# Designing a minibinder for a charged site on a Maf-like protein

Charged surfaces pose a chemical problem: water already suits them, so a binder must replace the hydrogen bonds it displaces. This site, on a Maf-like protein from Bacillota, mixes an acidic stretch with lysines and hydrophobic side chains. Every structure and outcome here is computed, and nothing comes from an assay.

The target sequence: MKNIVISGSMQFLEDMKKYSTPIEQKGFRAILPEEDDWDSIKPEEINAYKKMVSQRHFDAIADDNTYAILVVNNFKKGIQNYIGANTFAEIAIAFYFGKKIFLLNDFFEPYADELVAWGAIPLKKNIEKIQ

The starting 85-residue minibinder: MSEFRRAIIRRLREIGPFEDYMPFLDDDDELEDLTDEELEMVLRIAEVYQRYKEAGGSADSEELLAELLRLRREFRERFNYRRRR

Folding the sequences together gives this model.
């Protein structure tokens, strides 16, 4: 069973959960971002905690069992297909390790040159294109 | 943008990067996107953070840390911010 790592702004978490079901029905394991508890993290620990969370995410994408990343790039900040900096870094990791890159929607214009060059596949909400 | 908002944002930038005391703001949040109410509370948090740094591990620093963490949790709950990056 291969993994699909679901990525995007945490603002879109409910959509990420929504799309987990059809992904799993296709025979993949959906990997969602973890909800971490930041309430007790001291200022001097924030950087180390961010590093650990980032490394955990990157490891999930790079894992030998990971087939693809699914980027939930919804409308945000008045912009269609939004991809933030953390999400784009995750796409770059997927590209570097040879994983397929699926965009739930269409290309995010500011990064479109790289996304096209890296072979990202815009699903336009058609999950059935994931094969 | 009002003079009040500009003064708060300028003060926050003088204190330093908000990632040092506001882990709930993600990489696509900017101070200019916050409401007046959010900015006022971030300023309270930032000023407690500055006092915490200045206390340097003294007896006062434990009380300041407790207040800092309480205000951050209050911010997250009041404004419904995400707990993850």
């Amino acid at each position: 069973m291969k993994n699909i790592v679901i990525s995007g702004s945490m603002q879109f978490l409910e959509d990420m959960k929504k799309y987990s079901t059809p992904i799993e029905q296709k025979g993949f394991r959906a990997i969602l971002p973890e909800e971490d508890d930041w309430d007790s993290i001291k200022p001097e620990e924030i950087n180390a905690y961010k590093k650990m969370v980032s490394q955990r995410h990157f490891d999930a994408i790079a894992d030998d069992n990971t087939y693809a990343i699914l980027v939930v790039n919804n409308f945000k900040k008045g912009i269609q297909n939004y991809i933030g900096a953390n999400t784009f870094a995750e796409i770059a990791i997927a590209f570097y390790f040879g994983k397929k890159i699926f965009l739930l929607n269409d290309f995010f214009e500011p990064y479109a040159d790289e996304l096209v060059a890296w072979g990202a596949i815009p699903l336009k909400k058609n999950i059935e294109k994931i094969q | 943008m009002s003079e009040f908002r500009r003064a708060i944002i300028r003060r926050l930038r003088e204190i330093g990067p908000f990632e040092d005391y506001m882990p709930f703001l993600d990489d696509d949040d900017e101070l200019e996107d916050l409401t007046d109410e959010e900015l006022e509370m971030v300023l309270r948090i930032a000023e407690v953070y500055q006092r915490y740094k200045e206390a340097g591990g003294s007896a006062d620093s434990e009380e300041l840390l407790a207040e800092l963490l309480r205000l951050r949790r209050e911010f997250r709950e009041r404004f419904n911010y995400r707990r993850r990056r």

A script chooses the edits, and each mutant is built on the running best and compared with it. Edited residues belong to the binder, and their contact partners belong to the target.

## 1. Arg72His

Arg72, in the binder's third helix, hydrogen-bonds to the backbone of target Trp38, Asp39 and Ile41. Would histidine tighten or loosen the grip?

Prediction: Loosen it. His72 makes no stable contact, and binder Leu69 loses target Ser40. Histidine probably lacks the reach and spread of hydrogen-bond donors that let arginine engage this backbone.

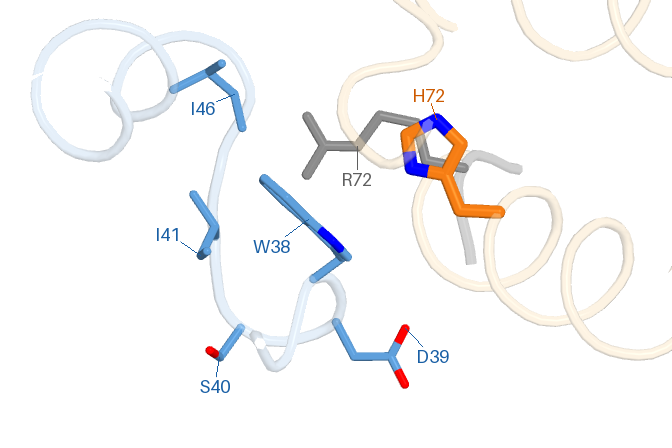
Arg72His near target Trp38, Asp39 and Ile41, with the old side chain gray, the new one orange and target residues blue. Throughout, dashed lines are the polar contacts of just the one model drawn; the description keeps to bonds found in a majority of the models.

## 2. Tyr21Pro

Tyr21 sits in a binder loop and only grazes target Ile46. How does proline look for binding?

Prediction: Poor; binding deteriorates. Pro21 has no lasting contact. Despite new contacts elsewhere, binder Phe24 loses target Trp38 and binder Asp27 loses target Ala85, suggesting that proline's constrained backbone disturbs the loop.

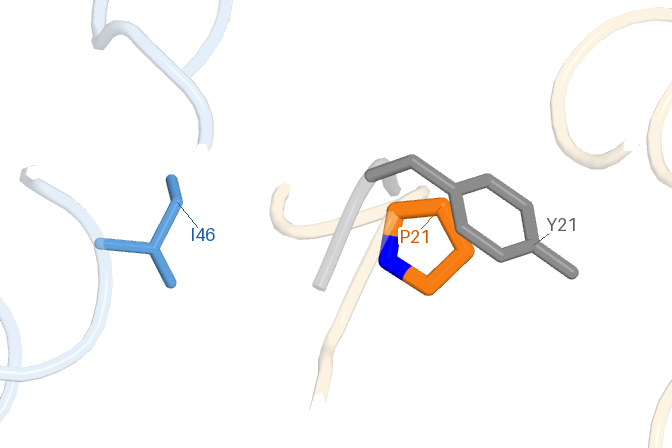
Tyr21Pro beside target Ile46.

## 3. Phe24Asn

In the same loop, Phe24 rests against target Trp38 and Asp39. Is binding up, down or flat with asparagine?

Prediction: Flat. Asn24 still meets Trp38 and adds a hydrogen bond to Asp39. An aromatic ring seems dispensable here.

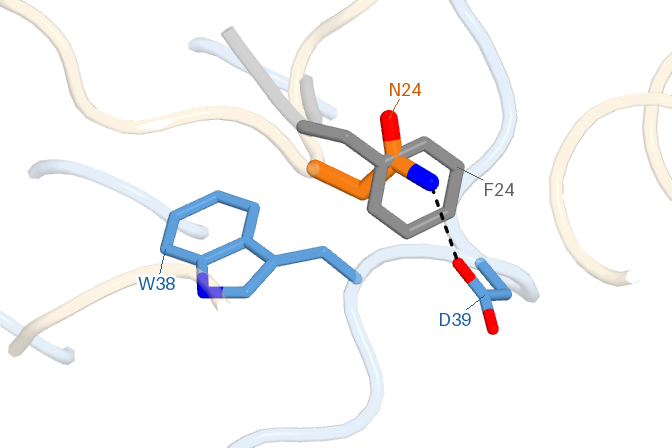
Phe24Asn with target Trp38 and Asp39.

## 4. Phe24Met

Methionine offers a flexible, greasy replacement for the ring lying against target Trp38 and Asp39. Is it expected to enhance or reduce affinity?

Prediction: Neither. Met24 only brushes those residues. Together with the asparagine result, this suggests that position 24 contributes little.

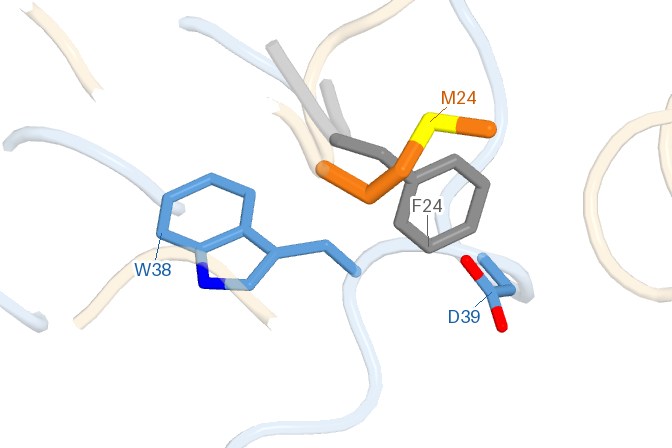
Phe24Met with target Trp38 and Asp39.

## 5. Arg83Met

Arg83, in the binder's C-terminal tail, leans on target Asp36. Would methionine tighten or loosen the grip?

Prediction: Neither, likely. Met83 spreads across Asp36, Trp38 and Asp39. The positive charge appears optional, even beside acidic residues.

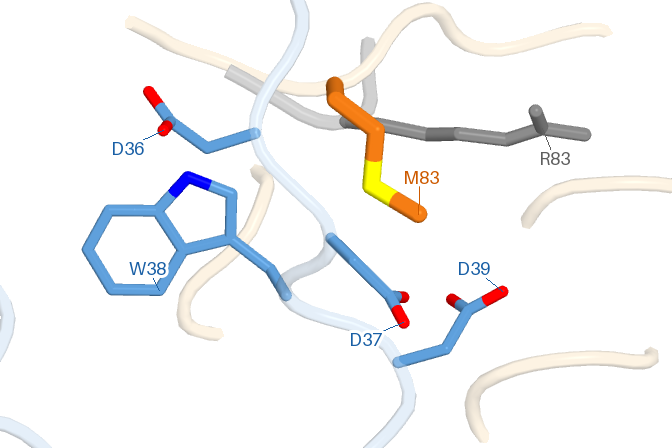
Arg83Met beside target Asp36 through Asp39.

## 6. Tyr52Trp

Tyr52, in the second helix, covers target Pro43 and Glu44 and hydrogen-bonds to Glu44. How does tryptophan look?

Prediction: Very poor; binding deteriorates sharply. Trp52 keeps Pro43 but loses Glu44, and binder Asp27 loses its backbone bonds to target Ala85 and Asn86. Tyrosine's hydroxyl probably suits the glutamate, while the bulkier indole may shift the binder.

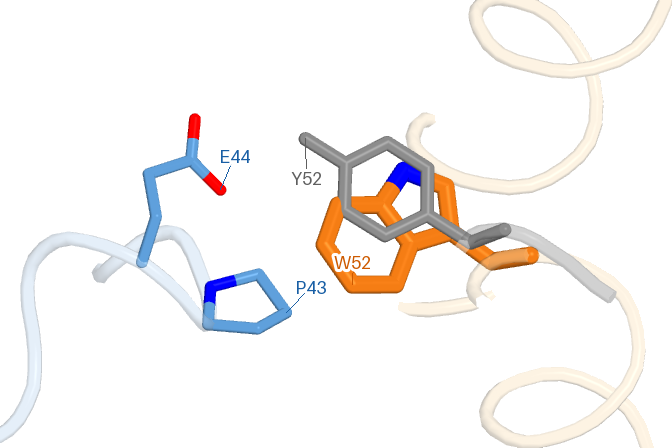
Tyr52Trp with target Pro43 and Glu44.

## 7. Asp26Glu

The loop residue Asp26 forms a salt bridge with target Lys76. Is binding up, down or flat with glutamate, one methylene longer?

Prediction: Up. Glu26 keeps the bridge, nestles against Ser9, and hydrogen-bonds to Ser9 and the Met10 backbone. The extra length apparently lets one carboxylate serve separate target loops. This mutant becomes the running best.

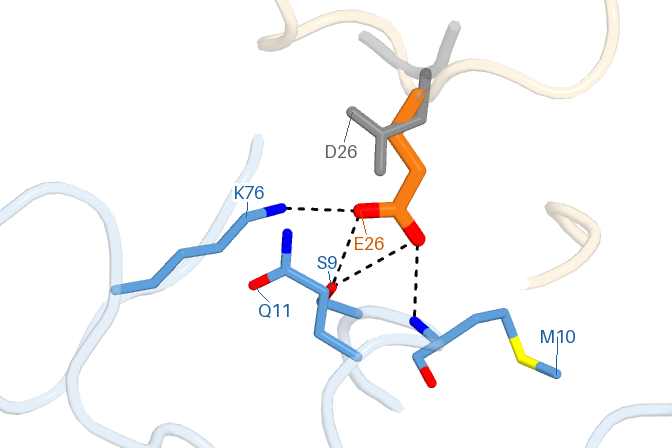
Asp26Glu among target Ser9, Met10, Gln11 and Lys76.

## 8. Asp27Asn

In the running best, neighboring Asp27 makes only glancing contact with target Asn86. Is asparagine expected to enhance or reduce affinity?

Prediction: Expected to reduce it. Asn27 gains a hydrogen bond to Asn86, so the contacts do not explain the result. The lost negative charge may matter.

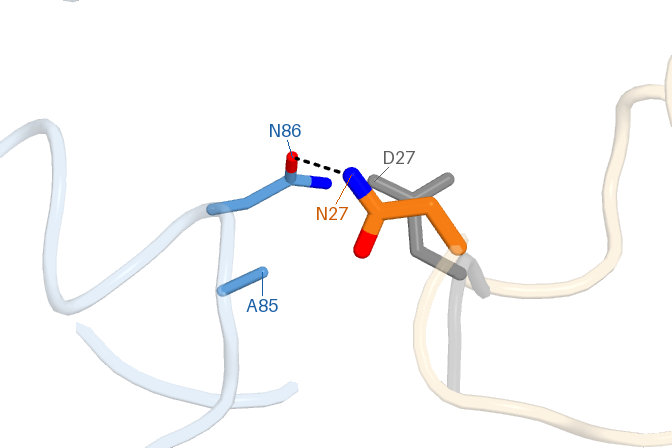
Asp27Asn near target Ala85 and Asn86.

## 9. Pro23Ala

Pro23, in the same loop, sits against target Trp38 and Ile46. Would alanine tighten or loosen the grip?

Prediction: Neither, likely. Ala23 keeps Ile46 and lets go of Trp38. A small side chain seems sufficient, even without proline's rigidity.

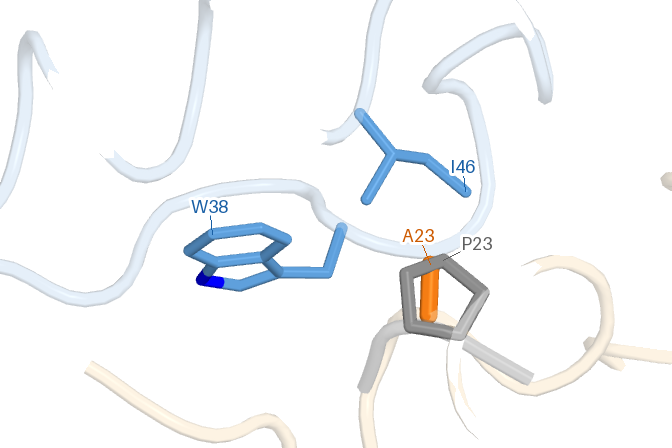
Pro23Ala with target Trp38 and Ile46.

## 10. Pro23Met

Methionine puts a longer side chain where proline meets target Trp38 and Ile46. How does it look for binding?

Prediction: Poor; binding deteriorates. Met23 touches both, but binder Asp28 trades its salt bridge with target Lys76 for one with Lys77 and stops stacking against Tyr82. Since alanine is tolerated, added bulk may be displacing the loop.

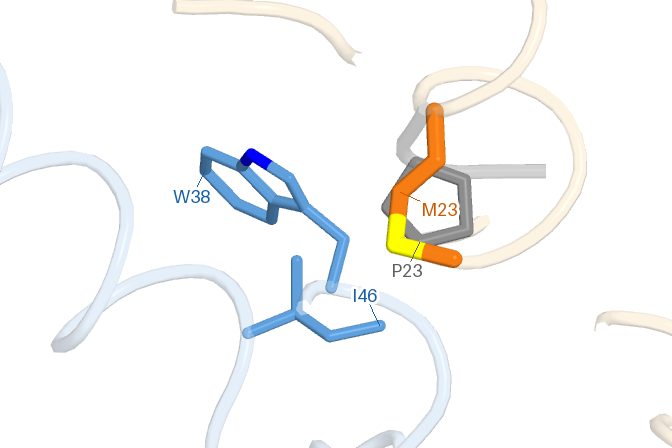
Pro23Met with target Trp38 and Ile46.

## 11. Arg85Pro

In the running best, the terminal Arg85 lies against target Met10, Pro33 and His57, hydrogen-bonds to Thr87 and the Gly8 backbone, and pairs with Glu90. Is binding up, down or flat with proline?

Prediction: Down. Pro85 holds none of these contacts. The pocket seems to need a long side chain with a charged, hydrogen-bonding tip.

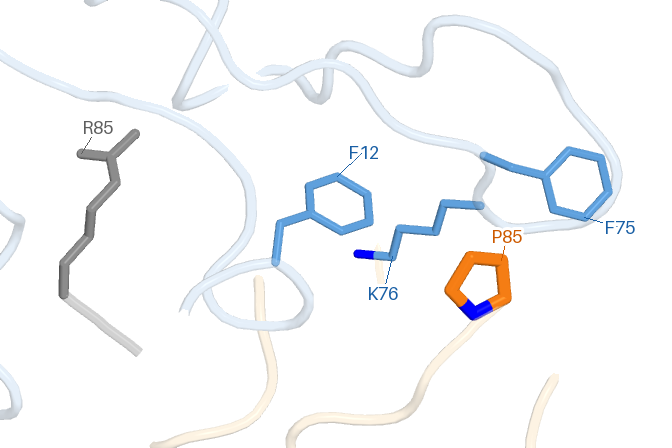
Arg85Pro, with the old binder laid onto the new pose, and target Phe12, Phe75 and Lys76.

## 12. Pro23Ile, Asp27Leu and Arg85Lys

Pro23 contacts target Trp38 and Ile46, Asp27 skims Asn86, and Arg85 occupies the Glu90 pocket. Are isoleucine, leucine and lysine, respectively, expected to enhance or reduce affinity together?

Prediction: Expected to reduce it greatly. The binder finds no reliable placement, so there are no new contacts to interpret. Each position has shown sensitivity before, and no single edit can be blamed.

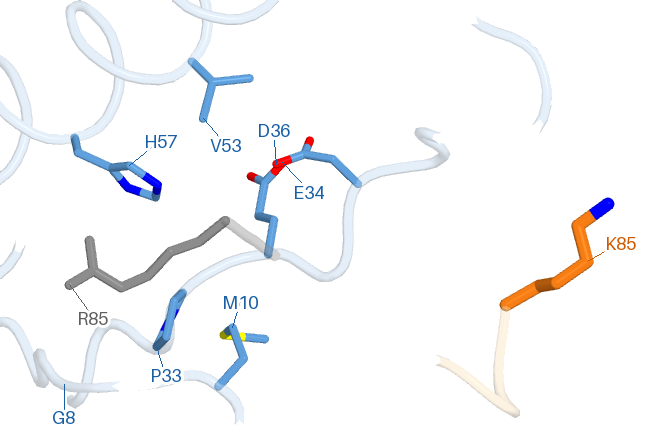
Arg85Lys, with the mutant laid onto the earlier design's pose, near target Gly8, Met10, Pro33 and His57.

## 13. Arg72His with Glu26 present

Arg72 still hydrogen-bonds to the backbone of target Trp38, Asp39 and Ile41. Would histidine tighten or loosen the grip in this background?

Prediction: Loosen it, by a lot. His72 again finds no stable partner, and binder Leu69 again loses target Ser40. The repeat strengthens the case that arginine anchors this helix.

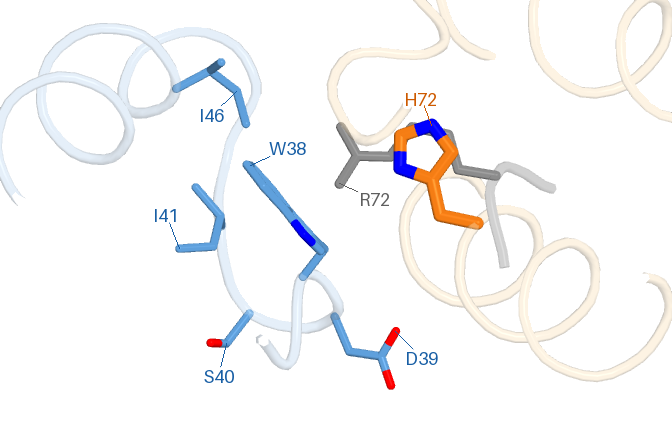
Arg72His near target Trp38, Asp39 and Ile41.

## 14. Arg83Ser

The tail's Arg83 now forms a salt bridge with target Asp39. How does serine look?

Prediction: Unremarkable, with binding about unchanged. Ser83 hydrogen-bonds to the Asp36 backbone instead. As with methionine, the charge seems expendable, perhaps because water competes for the salt bridge.

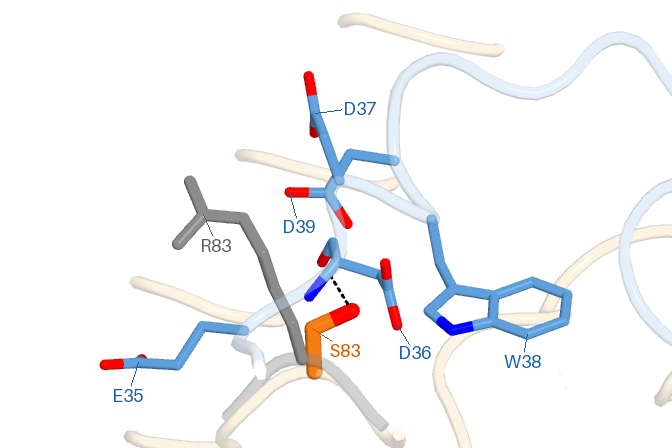
Arg83Ser alongside target Glu35 through Asp39.

## 15. Ser58Gly

Ser58 lies in the loop between the second and third helices, with no persistent target contact. Is binding up, down or flat with glycine?

Prediction: Flat. Gly58 also stays clear of the target, and any added flexibility appears harmless.

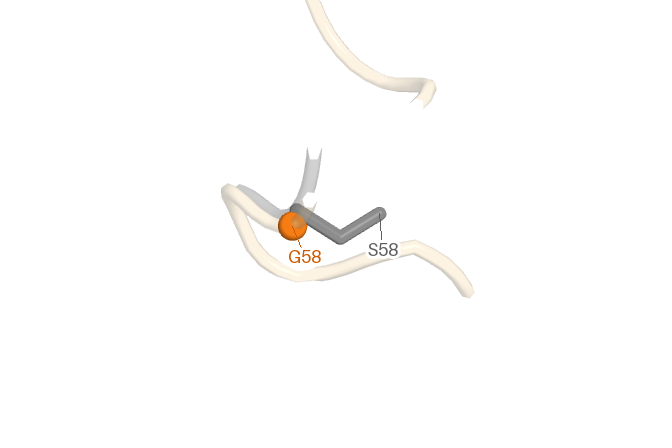
Ser58Gly, with no target residue close enough to draw.

## 16. Leu65Phe

Leu65, in the third helix, touches target Lys42. Is phenylalanine expected to enhance or reduce affinity?

Prediction: Expected to enhance it. Phe65 covers Ser40, Ile41, Lys42 and Pro43, and binder Arg73 gains a salt bridge to target Asp37, although Arg72 drops its bond to Trp38. The broad ring probably buries this stretch better than leucine. This mutant becomes the running best.

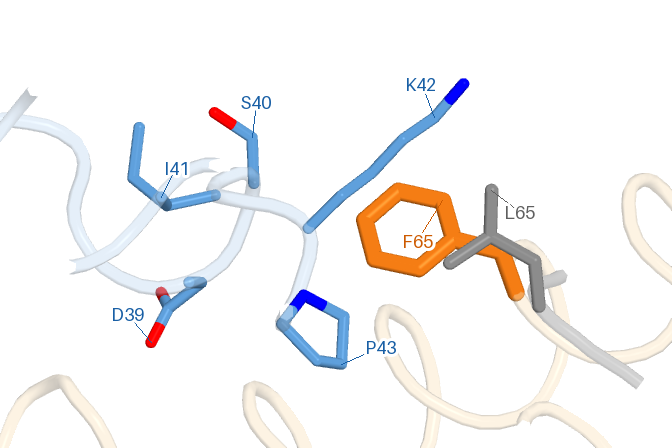
Leu65Phe against target Asp39 through Pro43.

## 17. Glu26Asp, Phe65Tyr and Arg83Tyr

Glu26 links target Ser9, Met10 and Lys76, Phe65 covers Ser40 through Pro43, and Arg83 pairs with Asp37 and Asp39. Would these edits together tighten or loosen the grip?

Prediction: Loosen it considerably. Asp26 loses Met10. Tyr65 hydrogen-bonds to the Ser40 backbone but gives up Ile41. Tyr83 contacts Asp36 through Asp39, while binder Arg73 loses its bridge to target Asp37. Reversing the favorable Asp26Glu edit plausibly contributes, but the individual effects cannot be separated.

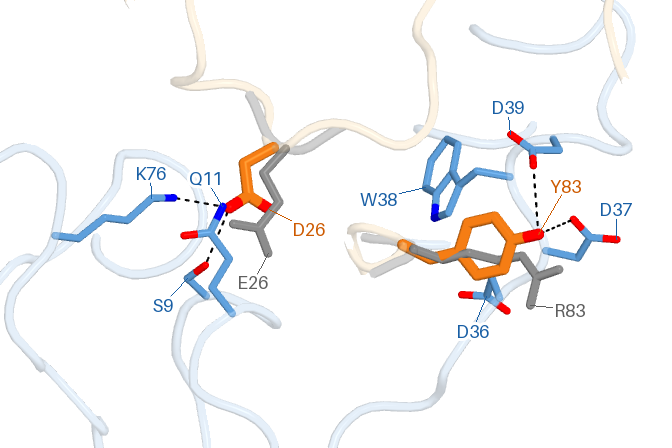
Arg83Tyr and Glu26Asp with target Ser9, Gln11, Asp36 through Asp39, and Lys76.

## 18. Glu62Arg

Glu62, in the third helix, has no regular partner on the target. How does reversing its charge look for binding?

Prediction: Very poor; binding deteriorates sharply. Arg62 has no partner either, and contacts lapse elsewhere, including binder Tyr52's packing against target Glu44. Direct contacts offer no explanation, though repulsion from nearby target Lys42 is possible.

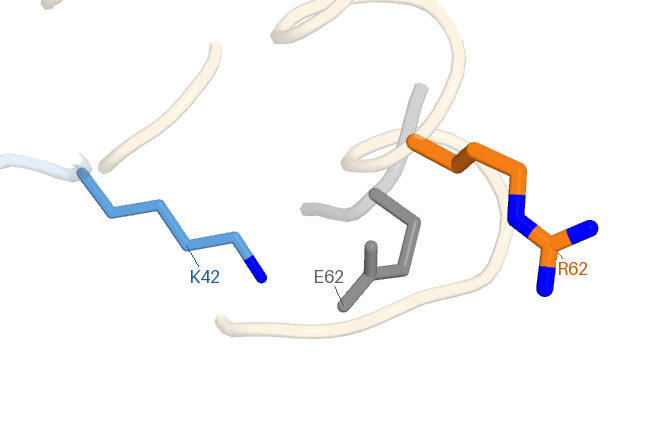
Glu62Arg near target Lys42.

## 19. Glu19Lys, Asp20Lys and Arg82Pro

The loop residue Glu19 grazes target Ile46 and Lys50, and Asp20 grazes Pro43 and Ile46. In the tail, Arg82 touches Leu13 and pairs with Glu14 and Glu35. Is binding up, down or flat after this combination?

Prediction: Up. Both lysines stay at the fringe, while Pro82 settles against Met10 and Gln11. Binder Arg84 gains a backbone-to-backbone hydrogen bond with target Asp36, and binder Asp27 regains its bond to the Ala85 backbone. Proline may organize the tail, and the lysines may complement an acidic target, but no edit is isolated. All three carry forward.

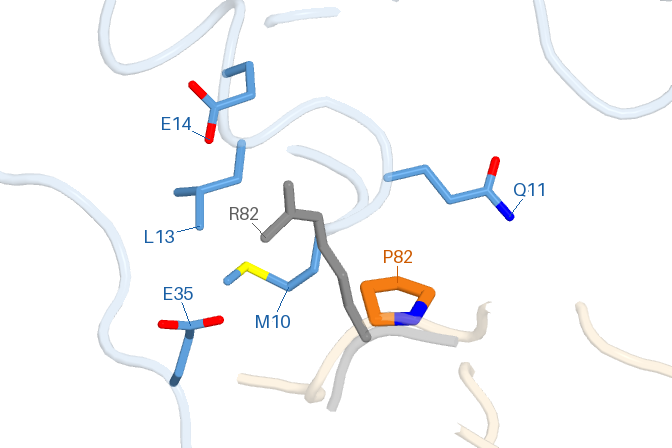
Arg82Pro near target Met10, Gln11, Leu13, Glu14 and Glu35.

## What this target wants from a binder

The best design overall is mutant 19, combining Glu19Lys, Asp20Lys, Asp26Glu, Leu65Phe and Arg82Pro. It is predicted to bind far better than the starting design, with a confidently modelled interface.

Its sequence: MSEFRRAIIRRLREIGPFKKYMPFLEDDDELEDLTDEELEMVLRIAEVYQRYKEAGGSADSEELFAELLRLRREFRERFNYPRRR

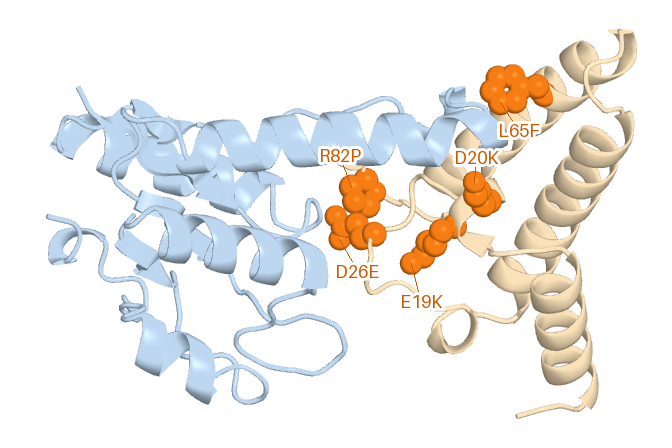
The final complex, with the target pale blue, the binder pale orange and side chains that differ from the start as orange spheres.

On the binder's helices, the predictions favor arginine at 72 to reach the target backbone around Asp39 and Ile41, phenylalanine at 65 to cover Ser40 through Pro43, and tyrosine at 52 to meet Pro43 and hydrogen-bond to Glu44.

In the binder's loop, they favor glutamate at 26, long enough to join target Lys76 to Ser9 and Met10, along with aspartate at 27 and a compact residue at 23. In the tail, they favor arginine at 85 for the Glu90 pocket. Lys19, Lys20 and Pro82 are supported only as a set, while positions 24, 58 and 83 tolerate the single edits tried.

The predictions argue against shortening the arginines at 72 and 85, adding bulk at 23 or 52, placing proline at 21, neutralizing Asp27 and making position 62 positive. Extra contacts alone are a weak guide here: the favored side chains seem to reach their partners while leaving the rest of the interface largely in place.